Student: The target is the preprotein translocase subunit SecA from Hyphomicrobiales, possibly just one domain of it. The site of interest spans a helical surface and an adjoining loop.

Target sequence: MKLSDDARSILVFAAYHQLLSGDPVKEVVLDDGAGHHASSKGQAELEDGGLIRIDGKRAEITDEGQSVLATVIDAIRNATAG

Starting minibinder, 71 residues: SRFIIDVLKLLLNDFRRYEGRGARTILDIARVVLRQASYGFLIADVDEDKVTPEEAERILEELIKYLEENS

Predicted starting complex, target first:
Amino acid sequence: MKLSDDARSILVFAAYHQLLSGDPVKEVVLDDGAGHHASSKGQAELEDGGLIRIDGKRAEITDEGQSVLATVIDAIRNATAG
Amino acid sequence: SRFIIDVLKLLLNDFRRYEGRGARTILDIARVVLRQASYGFLIADVDEDKVTPEEAERILEELIKYLEENS
């Protein structure tokens, strides 16, 4: 699946929360109330691809979305290896 | 390090799209990502709770430049 930068930014935000908490995330915040919010284009791409299920200002990350998120997290952790 | 550079560029692009809003959140994301890639020292002295939008943009630009020059 080829995702736009708008969609990739949402996945990076979810990865940030997972790395920060140390626990798997089941939802991503689409609007944090402090000026950071997900692009509507990115939200639509992830939902159309079956990676999230949107519920207001939050979205549940689907099983397929969890698989994609895991690859993003692995890429971050392996970045110093090139 | 290309992946980390790409992530930082995504953050900078988002920051500019929202006219500098969310500076604290953007820098905290950058800090977490950099720390996981063993680059946490690049942002260790930044207080993201006190940064202005102009400072946040400059910090992101400098991080990208540093990594492009040193990786």

How should I read the comparisons?

Tutor: As predictions, since the structures and binding outcomes are all computed, with nothing measured. Each variant is built on and compared with the best so far, our working design.

Student: What happens when the binder changes aspartate 14 to serine and isoleucine 26 to valine?

Tutor: It is predicted to bind more weakly. Neither this variant nor the start has a reliable placement on the target, so contacts cannot explain the difference.

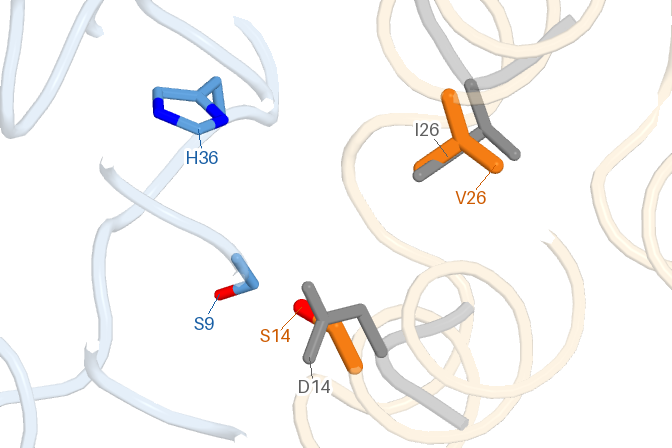
Aspartate 14 to serine and isoleucine 26 to valine, with old side chains gray, new ones orange, and target Ser9 and His36 blue. Each close-up shows one of several predicted models, with close polar atoms joined by dashes; the text goes by what most predictions agree on, which may be fewer bonds.

Student: And leucine 10 to tyrosine with aspartate 28 to isoleucine?

Tutor: This pair is also predicted to bind more weakly. The binder's position is still uncertain, leaving no structural explanation, and the start remains the working design.

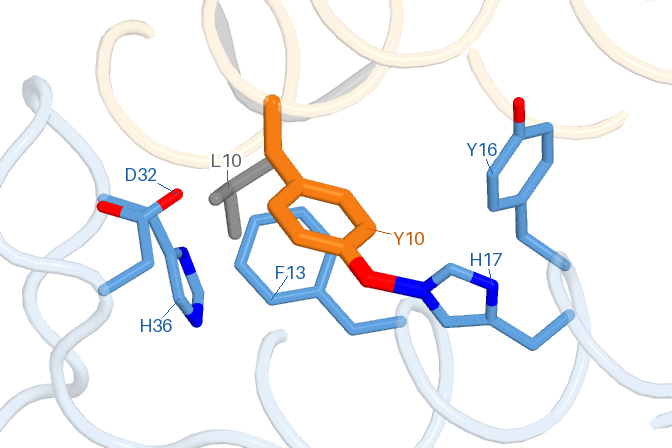
Leucine 10 to tyrosine, with the old binder superimposed on the new pose, near target Phe13, Tyr16 and His36.

Student: What about arginine 21 to lysine, isoleucine 26 to tyrosine and glutamine 36 to glutamate?

Tutor: That variant is predicted to bind far more tightly and becomes the working design. A defined interface appears. On the binder's second helix, Glu36 lies against target Leu19, Ile76 and Arg77, forming a salt bridge with the arginine, while Tyr26 rests on target His36. Binder Lys21, in a loop, grazes target Gly35. The charge pair, which glutamine cannot supply, may anchor the helix, though no replacement is tested alone.

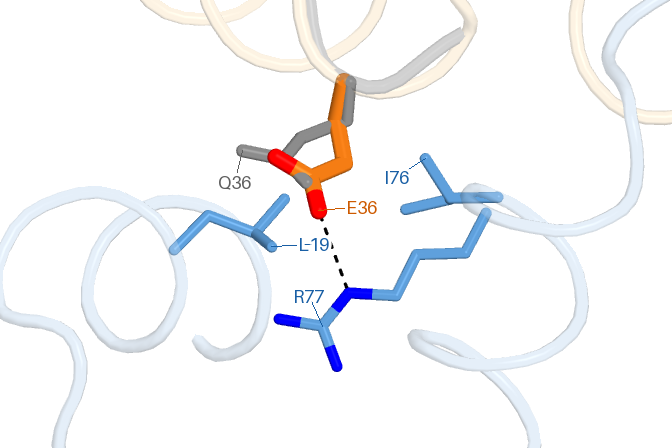
Glutamine 36 to glutamate, beside target Leu19, Ile76 and Arg77.

Student: How do leucine 10 to phenylalanine, tyrosine 18 to asparagine and lysine 21 to arginine fare?

Tutor: Together they leave the binder predicted to bind far more weakly, without a dependable pose. In the working design's first helix, Leu10 meets target Asp5 and Arg8, and Tyr18 hydrogen-bonds to the backbone of target His37. A rigid ring may fit poorly at position 10, but any of the replacements could contribute.

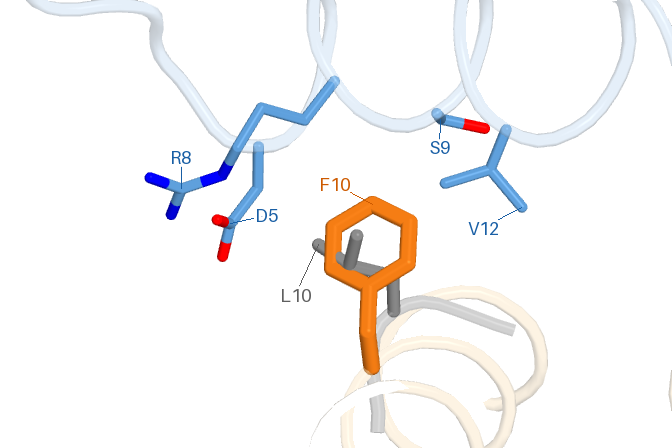
Leucine 10 to phenylalanine, with target Asp5, Arg8, Ser9 and Val12.

Student: Suppose we change phenylalanine 3 to valine and glutamate 36 to arginine?

Tutor: The result is predicted to bind far more weakly, and its placement becomes unclear. Binder Phe3, early in the first helix, covers target Ala75 and Ile76, which valine may be too short to reach. Arginine at 36 would also put a positive charge where target Arg77 has a negative partner.

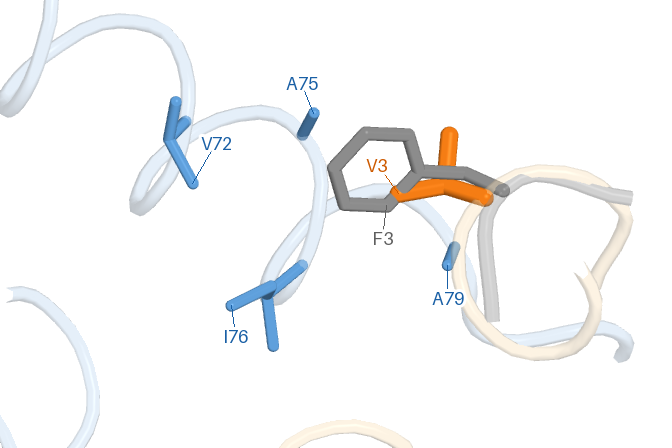
Phenylalanine 3 to valine, overlaid on the earlier pose, near target Ala75 and Ile76.

Student: What of tyrosine 26 to arginine with tyrosine 39 to histidine?

Tutor: It is predicted to bind far more weakly, with no settled position. Binder Tyr26 leans on target His36, whereas Tyr39, in the third helix, has no consistent target contact. That suggests position 26 as the cause without establishing it.

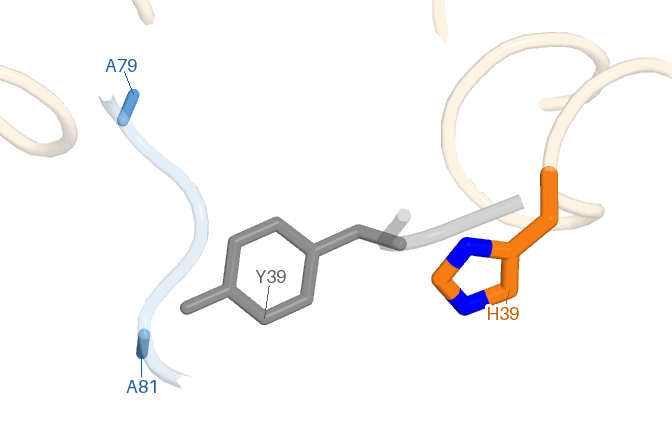
Tyrosine 39 to histidine, overlaid on the earlier pose, near target Ala79 and Ala81.

Student: And arginine 17 to glutamate with isoleucine 29 to methionine?

Tutor: Predicted binding is about the same, so the working design stays. Methionine lies against target Phe13 and Tyr16, as isoleucine does. On the first helix, Glu17 trades a salt bridge with target Asp6 for a close approach of like charges. Binder Tyr18 also loses its hydrogen bond, while Thr25 gains contact with target Gly35. The contacts do not clearly explain why these losses are tolerated.

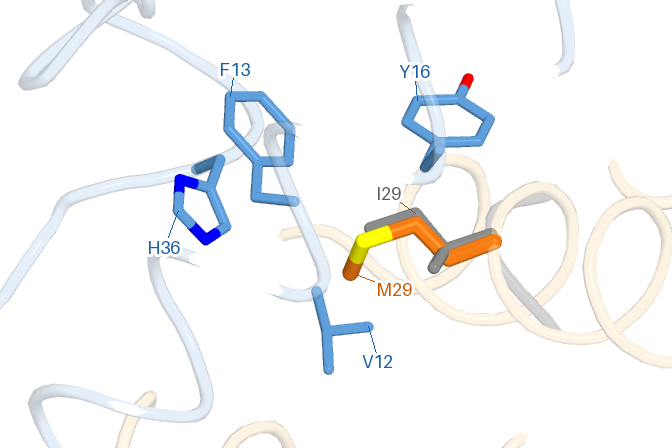
Isoleucine 29 to methionine, with target Val12, Phe13, Tyr16 and His36.

Student: How about leucine 10 to histidine, arginine 17 to tyrosine and glutamate 36 to asparagine?

Tutor: This combination is predicted to bind far more weakly and cannot be placed reliably. It removes the charged partners of target Asp6 and Arg77 and makes position 10 more polar, so several losses may add up.

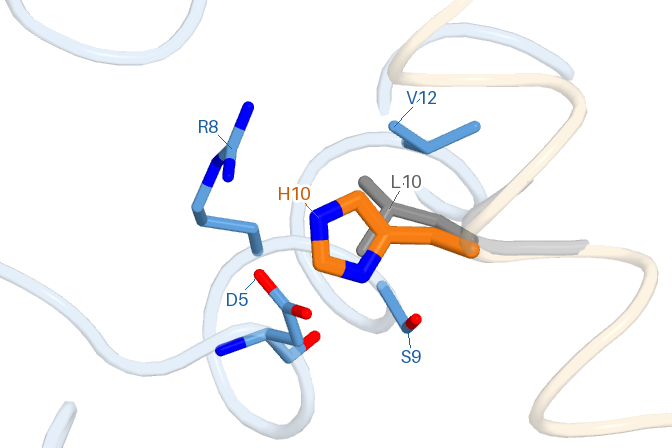
Leucine 10 to histidine, overlaid on the earlier pose, near target Asp5 and Arg8.

Student: What follows from tyrosine 26 to valine, aspartate 28 to proline and valine 32 to alanine?

Tutor: The variant is predicted to bind far more weakly, with its interface unresolved. In the working design, Asp28 hydrogen-bonds to target Tyr16, and Val32 nestles against target Tyr16 and Leu19. Proline gives up that bond and may distort the second helix, while the smaller side chains at 26 and 32 probably cover less of the target.

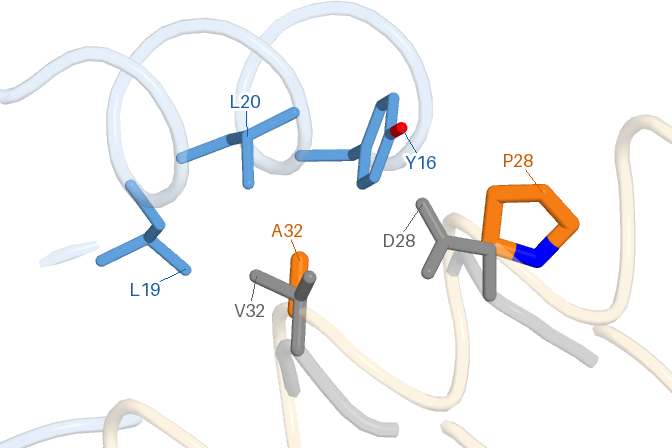
Valine 32 to alanine and aspartate 28 to proline, with target Tyr16, Leu19 and Leu20.

Student: And tyrosine 18 to asparagine with isoleucine 29 to valine?

Tutor: This one is predicted to bind far more tightly, and both replacements carry forward. Asn18 hydrogen-bonds to the backbone of target Gly35, while Val29 keeps the contacts with target Phe13 and Tyr16. Binder Arg17 leaves its salt bridge with target Asp6 and takes over from Tyr18 in bonding to the backbone of target His37. Binder Leu11 and Asp14 now reach target Phe13 and Ser9, respectively. Perhaps the smaller side chains let the first helix settle closer. Asn18 also appears in the variant carrying Phe10, so judging a replacement by its group can mislead.

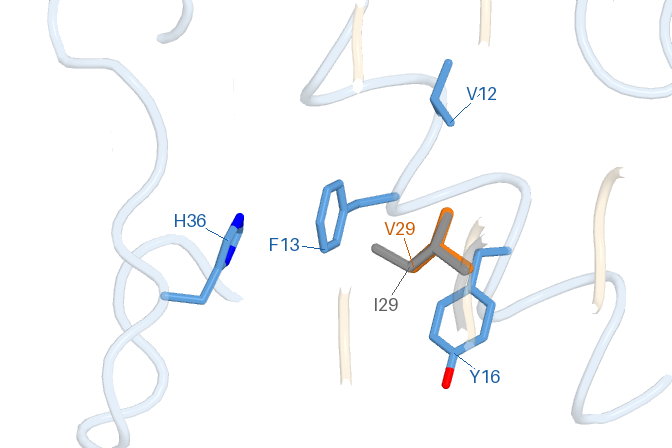
Isoleucine 29 to valine, with target Val12, Phe13, Tyr16 and His36.

Student: What do arginine 17 to methionine and valine 32 to leucine do?

Tutor: With those, the binder is predicted to bind more weakly. Met17 loses arginine's hold on target His37 and Ser39. Leu32 adds contact with target Leu20, and other contacts appear elsewhere, but binder Asp28 loses its hydrogen bond to target Tyr16, and Glu36 its packing against target Arg77. The losses apparently outweigh the gains.

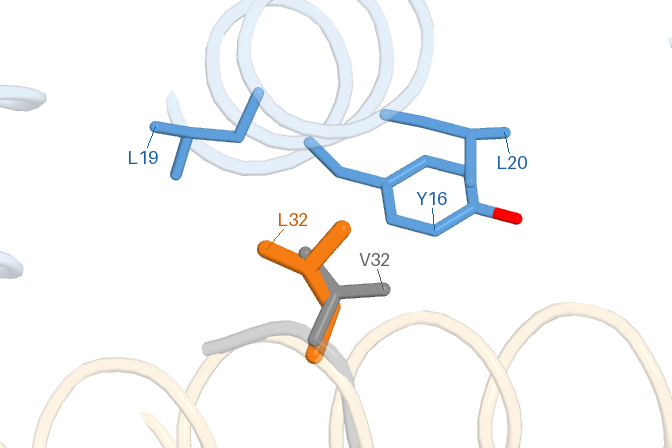
Valine 32 to leucine, beside target Tyr16, Leu19 and Leu20.

Student: How about leucine 10 to aspartate, arginine 17 to lysine and aspartate 28 to glutamate?

Tutor: That set is predicted to bind far more weakly, and no clear pose emerges. Asp10 would bring negative charge near target Asp5. The other replacements preserve charge but alter reach and shape, which could disrupt the hydrogen bonds to target His37 and Tyr16.

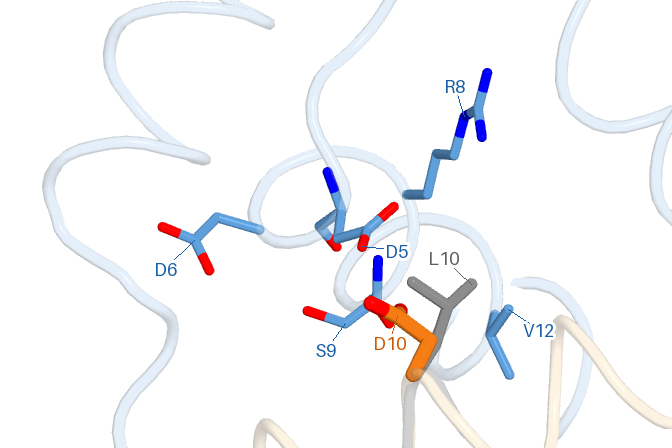
Leucine 10 to aspartate, overlaid on the earlier pose, near target Asp5, Asp6 and Arg8.

Student: And valine 32 to tyrosine with glutamate 36 to arginine?

Tutor: It is predicted to bind far more weakly, with its position in doubt. Both variants containing Arg36 fare this way, consistent with repulsion from target Arg77, although neither isolates it. Tyrosine may also crowd the space valine fills beside target Tyr16 and Leu19.

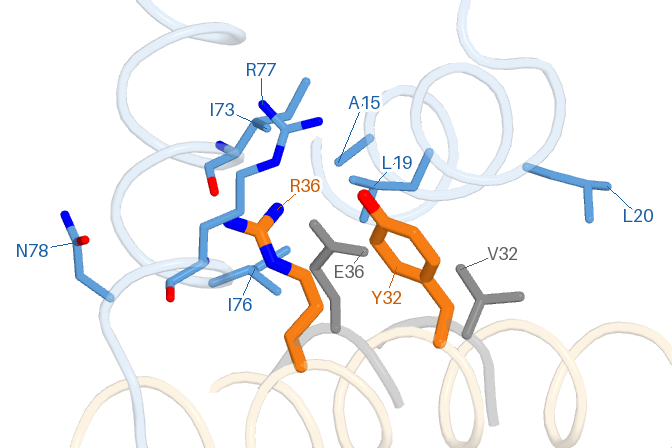
Glutamate 36 to arginine and valine 32 to tyrosine, overlaid on the earlier pose, near target Leu19, Ile76 and Arg77.

Student: What happens with leucine 10 to asparagine and asparagine 18 to leucine?

Tutor: The swap is predicted to bind far more weakly and lacks a trustworthy pose. Leucine's side chain cannot hydrogen-bond to target Gly35, and asparagine offers less nonpolar surface against target Asp5 and Arg8. Each position plausibly receives chemistry better suited to the other.

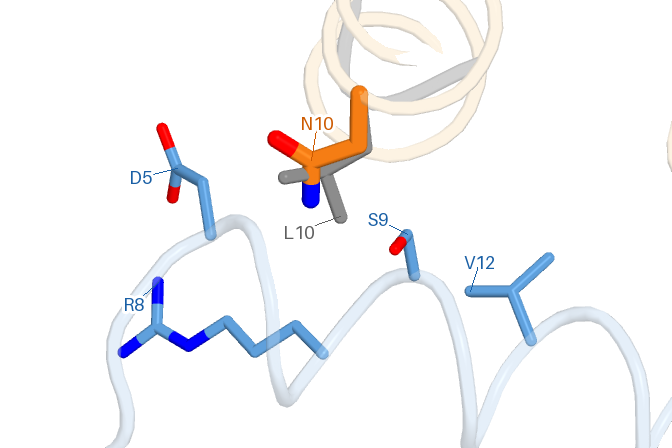
Leucine 10 to asparagine, overlaid on the earlier pose, near target Asp5, Arg8 and Ser9.

Student: What about leucine 10 to aspartate with threonine 25 to tryptophan?

Tutor: Again the variant is predicted to bind far more weakly, with uncertain placement. Target Asp5 may repel the aspartate. Binder Thr25, on the second helix, only brushes target Phe13, but that need not mean there is room for tryptophan.

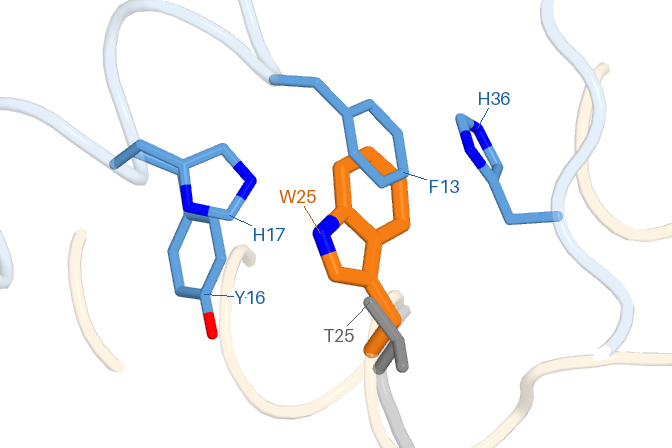
Threonine 25 to tryptophan, overlaid on the earlier pose, near target Phe13, Tyr16 and His36.

Student: And leucine 10 to isoleucine with tyrosine 26 to threonine?

Tutor: This variant is predicted to bind more tightly and becomes the working design. Ile10 keeps the contacts with target Asp5 and Arg8 and adds Ser9. Thr26 merely skims target Phe13, whereas tyrosine rests on both Phe13 and His36. Binder Asn18 switches its hydrogen bond from target Gly35 to His36, and binder Leu11 gains target Val12. A better-seated first helix may make up for the lost ring, though the two effects cannot be separated.

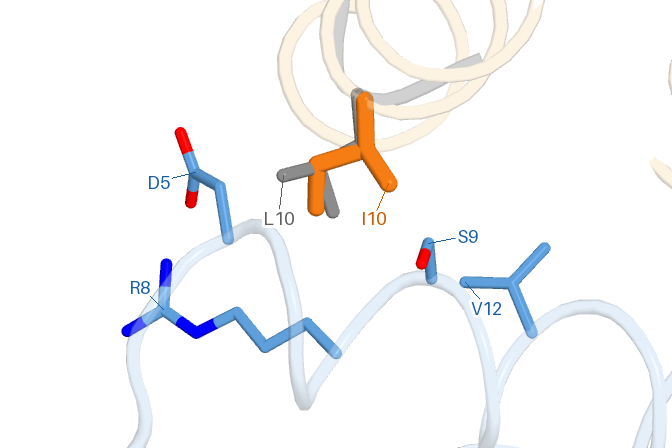
Leucine 10 to isoleucine, with target Asp5, Arg8, Ser9 and Val12.

Student: How do arginine 17 to serine and aspartate 28 to leucine fare?

Tutor: The pair is predicted to bind far more weakly, without a well-defined interface. Serine is probably too short to reach the backbone of target His37 as arginine does, and leucine cannot supply aspartate's hydrogen bond with target Tyr16.

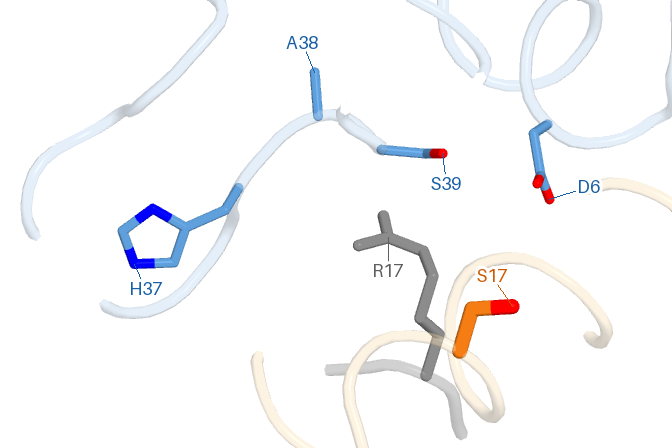
Arginine 17 to serine, with target Asp6, His37, Ala38 and Ser39.

Student: Which design comes out best overall?

Tutor: The one carrying Ile10, Asn18, Lys21, Thr26, Val29 and Glu36. It is predicted to bind far more tightly than the start, with a confidently modelled interface.

Its sequence: SRFIIDVLKILLNDFRRNEGKGARTTLDVARVVLREASYGFLIADVDEDKVTPEEAERILEELIKYLEENS

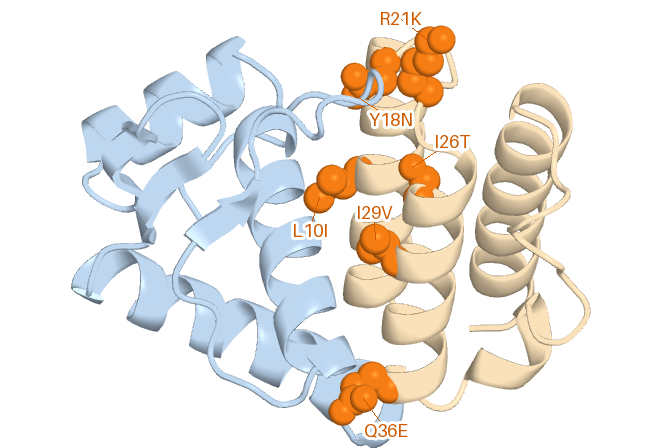
The whole final complex, with the target pale blue, the binder pale orange, and side chains that differ from the start as orange spheres.

Student: So what does this target want from a binder?

Tutor: The predictions favor two helices with a nonpolar face. On the binder's first helix, Phe3 and Ile4 cover the area around target Ile76, Val7 and Leu11 meet the patch at target Val12 and Phe13, and a branched aliphatic residue at 10 sits against target Asp5 and Arg8. On the second, compact valines at 29, 32 and 33 span target Phe13, Tyr16, Leu19 and Ile76.

Around that face, they favor well-matched polar groups: Glu36 for target Arg77, Asp28 for target Tyr16, and Asp14, Arg17 and Asn18 to hydrogen-bond with the target loop at His36 and His37. Binder position 26 need not be aromatic.

They disfavor positive charge at binder position 36, polar or aromatic residues at 10, tryptophan at 25, and replacing Asp28 or Val32. Because the replacements always come in groups, each of these preferences remains an inference.